A phenylalanine at the end of a hydrophobic helix, with a tryptophan in the loop just beyond it, marked the binding site on the target, an acyltransferase from Enterobacteriaceae. All structures and changes in binding described here were computed predictions, not experimental observations.

Target sequence: MKKIPWLIRALVYKIFLWNMGGVVYLGRPLYLKGLRYIQFGHKFRIYPHARIEVATDARCKFGDNSAIGDNLHLICERRVIIGNDFLCSSNVFISDTDHSFILDDVPFINQPCVSAETIIGNNVFLGKNVVVLAGARLGNNTVVAANAVVKGHFPDNVMIGGIPAKIIRSL

The starting design, a 75-residue minibinder: DNLTFAEKVKKLFEKYKKGGMSFDDLAKKVASLYKAFQKEVKDPEEKAEFRDAGVEMAQELSDEKLAKLLKALLQ

Structure prediction before any mutation:
Amino acid sequence: MKKIPWLIRALVYKIFLWNMGGVVYLGRPLYLKGLRYIQFGHKFRIYPHARIEVATDARCKFGDNSAIGDNLHLICERRVIIGNDFLCSSNVFISDTDHSFILDDVPFINQPCVSAETIIGNNVFLGKNVVVLAGARLGNNTVVAANAVVKGHFPDNVMIGGIPAKIIRSL
Amino acid sequence: DNLTFAEKVKKLFEKYKKGGMSFDDLAKKVASLYKAFQKEVKDPEEKAEFRDAGVEMAQELSDEKLAKLLKALLQ
Repeated sequence: MKKIPWLIRALVYKIFLWNMGGVVYLGRPLYLKGLRYIQFGHKFRIYPHARIEVATDARCKFGDNSAIGDNLHLICERRVIIGNDFLCSSNVFISDTDHSFILDDVPFINQPCVSAETIIGNNVFLGKNVVVLAGARLGNNTVVAANAVVKGHFPDNVMIGGIPAKIIRSL
Repeated sequence: DNLTFAEKVKKLFEKYKKGGMSFDDLAKKVASLYKAFQKEVKDPEEKAEFRDAGVEMAQELSDEKLAKLLKALLQ
């Protein structure tokens, strides 16, 4: 069975990091930093090729029953909170940090990053290739259409989509 | 000799990556370090560093090698 190797990987990681007790399976990642700063709820499951970077003393939380597809890219410099029953399709990017781009005598590459908390509610479905930008807030029971770029705050019980994402309809 | 357990794991893994030992030898040495770590280390920061080093090594390993490492760790 394809997931048996991922179950074994989760077991090895649990031997080293006891905070991973809720992790059921873990596909082979590309890069993981700061896993000990992540709070994992029960039944956390993730496919291969994840890039997860959590800064020292940052707060990253997944509620219970997360199922995450291939190639997640998550950056947490301050705070990323994700509720229960999270369904995340492949190739999703989630971040609470952005690079500055102030037009002055300092080139963009030499400007600092800035952070804003990213909060995803309960029972959220992120479609394939969704980008969740720093400071985004998604209410409970939200569906985000494939390829959307989420910026700003959205209420409960909506479907959103587009670039930038806008409310498509109430659910 | 003056290395922390975390630094010892990192050095062993670097030696393995450079061809200085087999994976089976690495797995045995890491399992031995883990057992000693559990008995000897009390400092929370030193514990955290060792655990981070273990995961950093594990994420670079194939699923097949992790199965062998798990077998060594459970012995």

That phenylalanine, target F16, lay against binder F50, R51 and L73. The binder's fourth helix ran along target I8, L11, V12 and I15, while its third reached across Y13 and L32 to R36. Target R9 and R28 met the turn between these helices. Each mutant was made from the best design so far, called the template, and compared with it.

L70V, in the binder's fourth helix, ranked far lower than the template. The leucine had rested against target I8, L11 and V12, and with valine the binder could not be placed reliably. A shorter, beta-branched side chain probably reached this hydrophobic patch poorly and suited the helix less well.

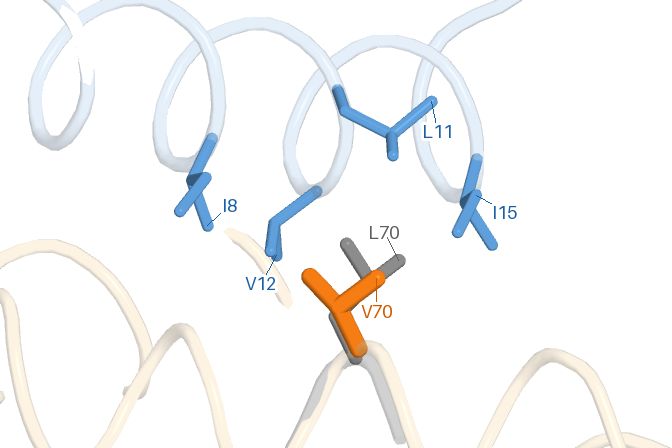
L70V beside target I8, L11, V12 and I15, with the old side chain in gray, the new one in orange and target residues in blue. Each close-up shows one of several predicted models, with close polar atoms joined by dashes; a bond that most other predictions lack is treated as absent in the text.

The mutant L61Y came out far behind in the prediction. Binder L61 sat in the loop between the third and fourth helices, where its backbone hydrogen-bonded to target R9 and R28. No dependable pose emerged with tyrosine, whose bulky ring may have disturbed the turn that presented this backbone.

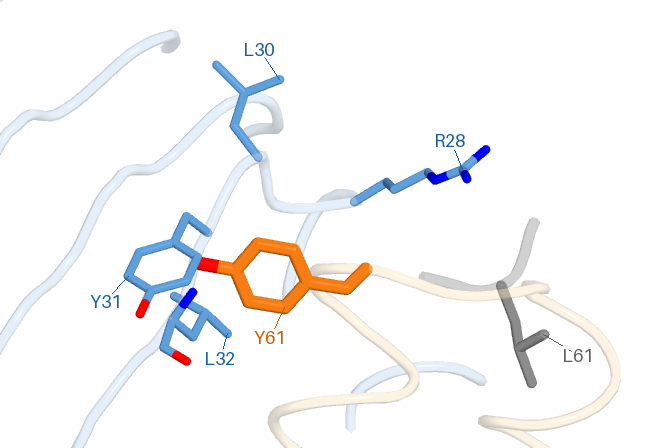
L61Y laid onto the template's pose, near target R28, L30, Y31 and L32.

At the same loop position, L61I ranked far lower. The binder adopted a different pose, in which the isoleucine touched target F16 and the backbone bonds to R9 and R28 were gone. Since isoleucine differs from leucine only in its branching, the loop seemed sensitive to exact side-chain shape.

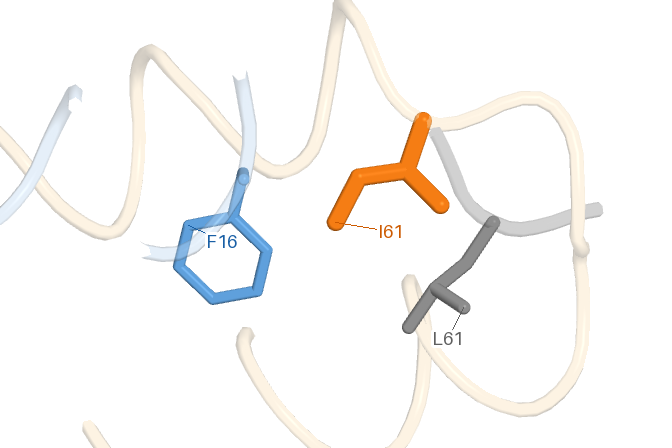
L61I near target F16, with the old binder laid onto the new pose.

The replacement D63Y, at the start of the fourth helix, left the design far behind in the prediction. The aspartate had leaned on target P5 and formed a salt bridge with R9, whereas the mutant had no trustworthy placement. Tyrosine carries no charge to pair with arginine, which was a likely cause.

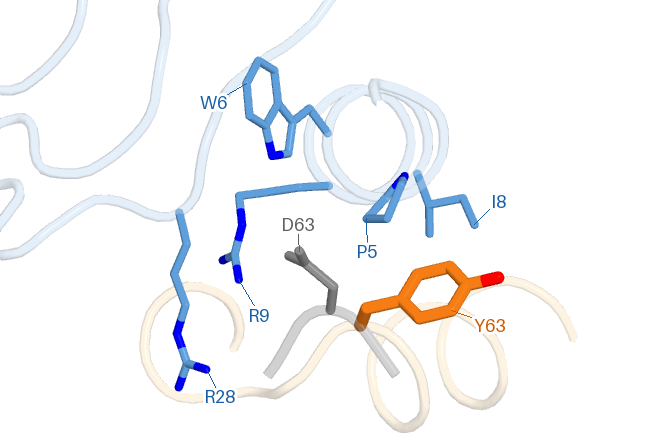
D63Y with target P5, W6, I8, R9 and R28.

Back in the binder's loop, L61E ranked far below the template. A glutamate could in principle pair with target R9 or R28, but the leucine had engaged them through its backbone, and the mutant's pose was uncertain. Taken together, the replacements here suggested that leucine held the turn in shape, although the contacts did not show how.

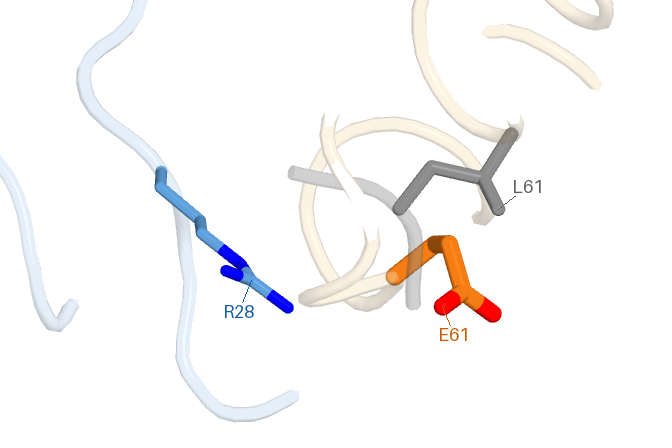
L61E laid onto the template's pose, beside target R28.

Q59D, near the end of the third helix, came out far behind in the prediction. The glutamine had lain against target L32 and hydrogen-bonded to its backbone, while its own backbone bonded to target Y13. Aspartate made only a hydrogen bond to Y13. It was probably too short to reach L32, and it lacks the amide's hydrogen-bond donor.

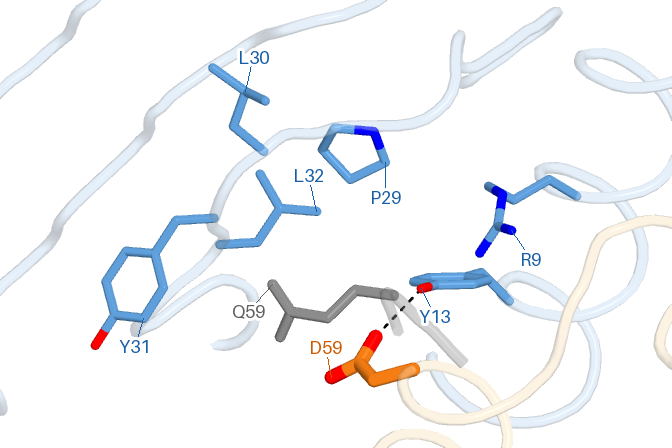
Q59D among target R9, Y13, P29, L30, Y31 and L32.

With L70M in the fourth helix, the design ranked lower. Methionine kept the leucine's contacts with target L11 and V12 but lost I8. The setback was smaller than with valine, consistent with a patch that accepted a long hydrophobic side chain but was better filled by leucine's forked tip.

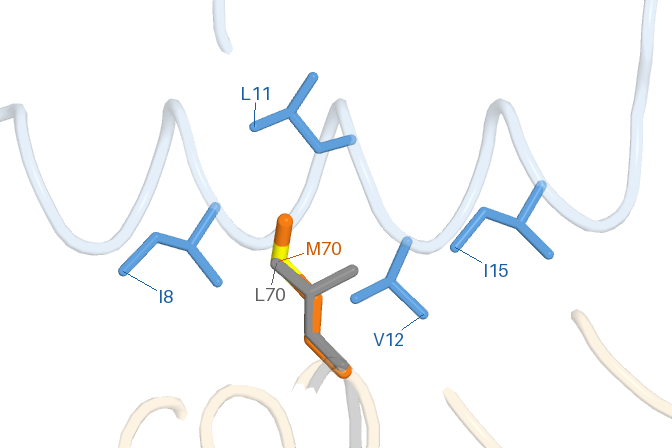
L70M beside target I8, L11, V12 and I15.

The third-helix mutant R51F fell behind in the prediction. Phenylalanine lay against target F16 and W18, just as the arginine had, while binder V55 lost touch with target Y13. Adding a ring beside these aromatic residues brought no new partner, and its rigid bulk may have shifted the neighboring packing.

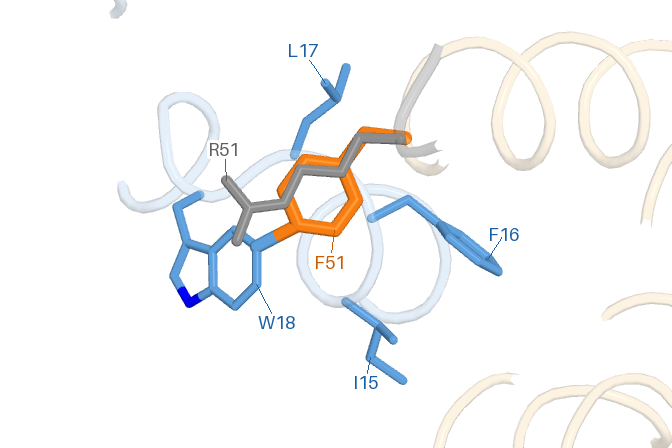
R51F with target I15, F16, L17 and W18.

A48Y, earlier in the same helix, ranked far lower. Both alanine and tyrosine touched target R36. The mutant even gained a salt bridge from binder E45 to target R36 and a hydrogen bond from binder R51 to the backbone of target F16. The contacts did not explain the drop, though crowding by the large ring was one possibility.

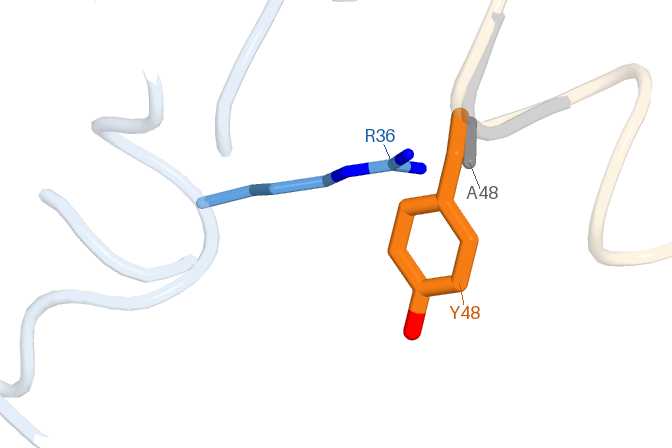
A48Y next to target R36.

The replacement F50W, also in the third helix, came out behind in the prediction. Tryptophan preserved the contact with target F16, and binder R51 picked up target L17, but binder L73 no longer reached F16. The larger ring may have disrupted the way the third and fourth helices shared that residue.

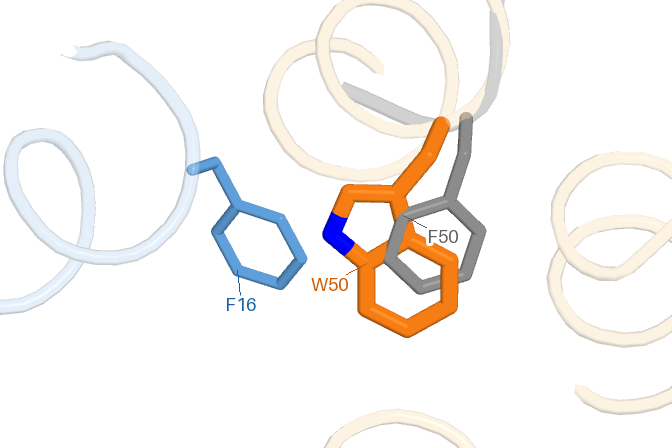
F50W next to target F16.

In the fourth helix, L66H ranked far lower than the template. The leucine had nestled against target R9 and V12, and the mutant gave no convincing arrangement of the complex. A polar imidazole was presumably a poor match for a valine and the hydrocarbon stem of an arginine.

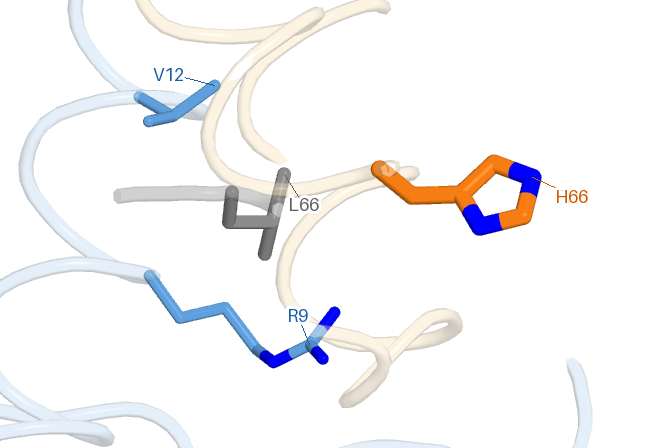
L66H laid onto the template's pose, with target R9 and V12.

L73E, near the binder's C-terminus, put the design far behind in the prediction. The leucine had covered target I15 and F16, and with glutamate the pose became unreliable. Burying a carboxylate against hydrophobic side chains strips it of water without offering a partner, which plausibly accounted for the loss.

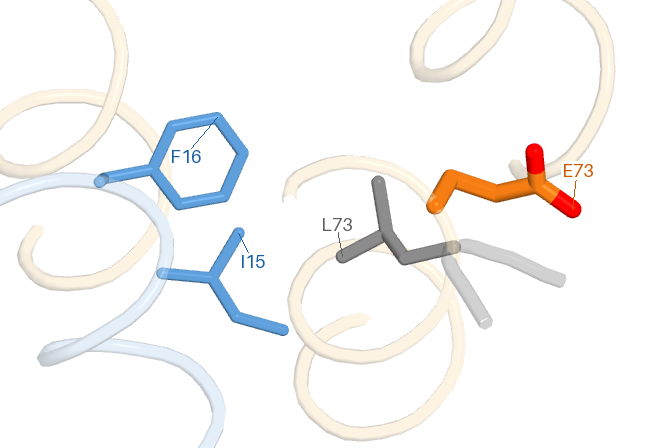
L73E laid onto the template's pose, with target I15 and F16.

The third-helix mutant R51Q came out far ahead in the prediction. Where arginine had rested on target F16 and W18, glutamine lay against F16 and L17 and hydrogen-bonded to the F16 backbone. Backbone groups at the end of a helix often lack partners, and a compact, neutral amide may have served this one better than a long, charged arginine, while phenylalanine's side chain could not bond at all. A similar bond had appeared in A48Y, so the bond alone guaranteed nothing. R51Q was carried forward as the new template.

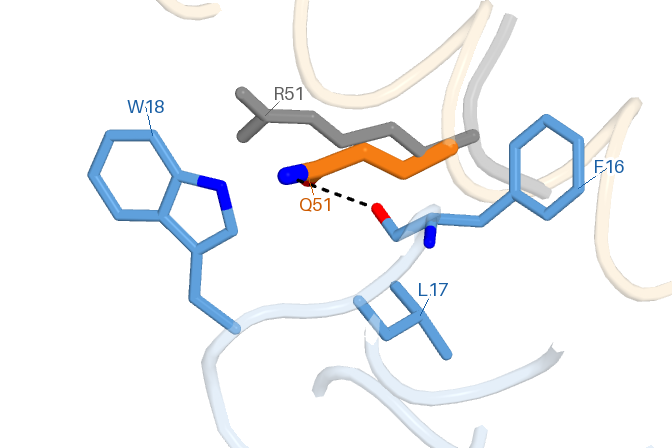
R51Q with target F16, L17 and W18.

D1S, at the binder's N-terminus, ranked about level with the new template. Neither aspartate nor serine made lasting contact with the target, so little change in predicted binding was unsurprising. The replacement was not kept.

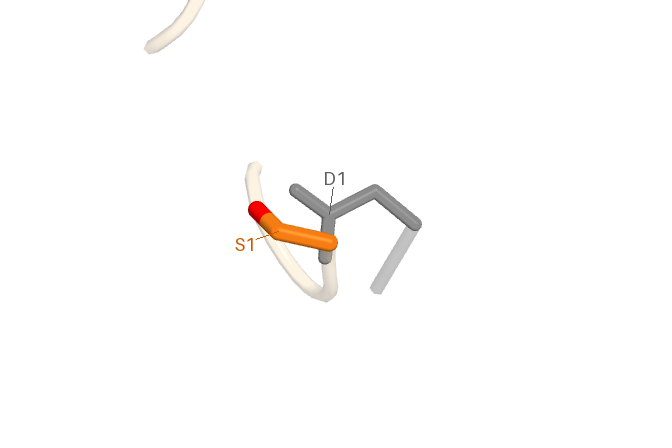
D1S, with no target residue close enough to be drawn.

With Q59W in the third helix, the design ranked far lower. Tryptophan kept the backbone bond to target Y13, spread over P29, L30 and Y31, and hydrogen-bonded to the L30 backbone. Like aspartate, however, it gave up both the packing and the hydrogen bond at target L32. That shared loss suggested that the specific fit to L32 mattered more than broader coverage nearby.

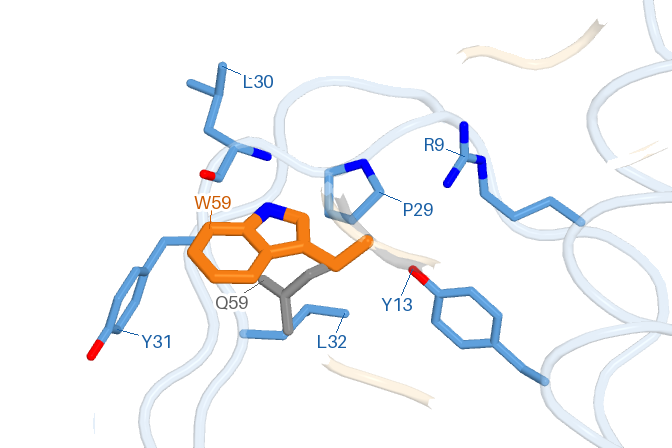
Q59W among target R9, Y13, P29, L30, Y31 and L32.

One position earlier, A58L came out ahead in the prediction. Alanine had touched target Y13 and made a backbone hydrogen bond to R9. Leucine lost that bond but reached target V12, Y13 and F16, probably filling hydrophobic space that a methyl group had left open. Binder K47 gained contact with target W18, and binder V55 traded target Y13 for L32, while binder Q51 and L70 stopped packing against target F16 and L11, respectively. A58L joined R51Q in the template.

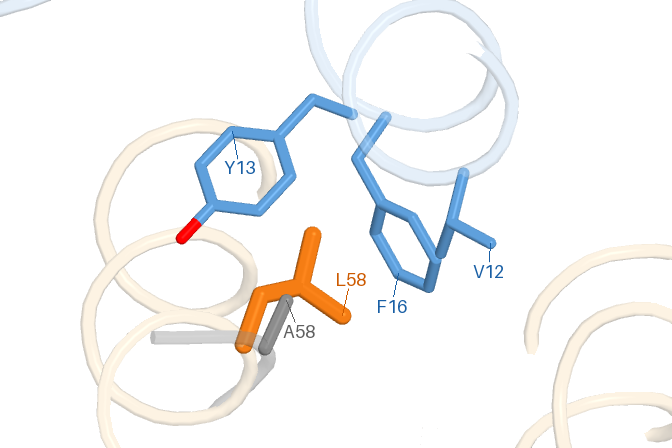
A58L with target V12, Y13 and F16.

The replacement D52P, within the third helix, ranked far lower. Proline still touched target R36 but could not form the aspartate's salt bridge. Binder F5 and L70 gained contacts with target F16 and L11, respectively, yet binder Y34 lost its hydrogen bond to the target I15 backbone, and binder A48 and Q51 parted from target R36 and L17. Proline may have distorted the helix as well as removing the charge, and this mutant could not separate the effects.

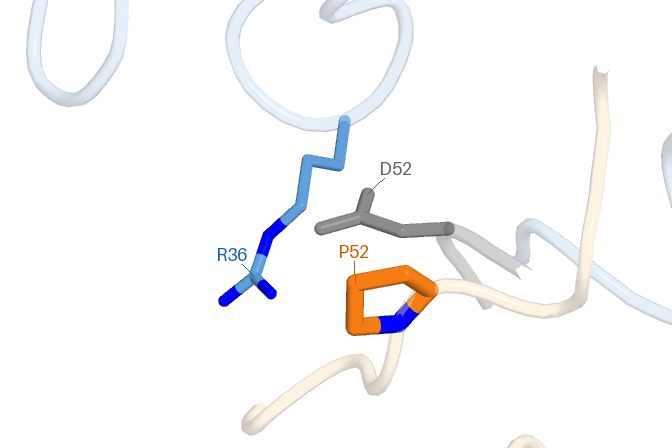
D52P next to target R36.

The best design overall carried R51Q and A58L. It ranked far higher than the starting design, and its interface was predicted with confidence.

Final sequence: DNLTFAEKVKKLFEKYKKGGMSFDDLAKKVASLYKAFQKEVKDPEEKAEFQDAGVEMLQELSDEKLAKLLKALLQ

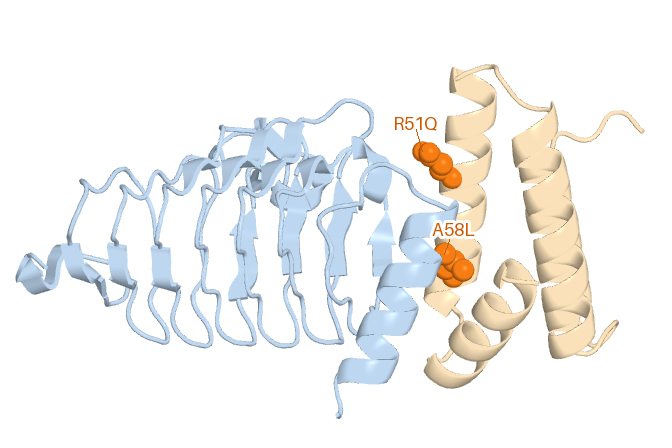
The whole final complex, with the target in pale blue, the binder in pale orange and the side chains from R51Q and A58L as orange spheres.

Against this target, the predictions favored closely fitted nonpolar side chains along the hydrophobic helix. Binder L58 covered target V12, Y13 and F16, binder L66 and L70 met target V12, binder L73 met target I15, and binder F50 lay against target F16. Leucine outranked alanine at binder position 58, and valine and methionine at 70, while phenylalanine outranked tryptophan at 50.

Around that core, the predictions favored glutamine at binder position 51, beside target F16 and L17, and at 59, where it bonded to the backbone of target L32. They also favored keeping binder D52 and D63 opposite target R36 and R9, a small alanine at binder position 48, and leucine in the loop at 61. Binder Y34, F37, K47, V55, E60 and A67 contacted the target too, but their preferences went untested.

The changes to avoid, by the same predictions, were polar or charged replacements for the fourth-helix leucines, a different side-chain shape at the loop leucine, and proline within the third helix. Every aromatic replacement tried also ranked lower, even when it added contacts.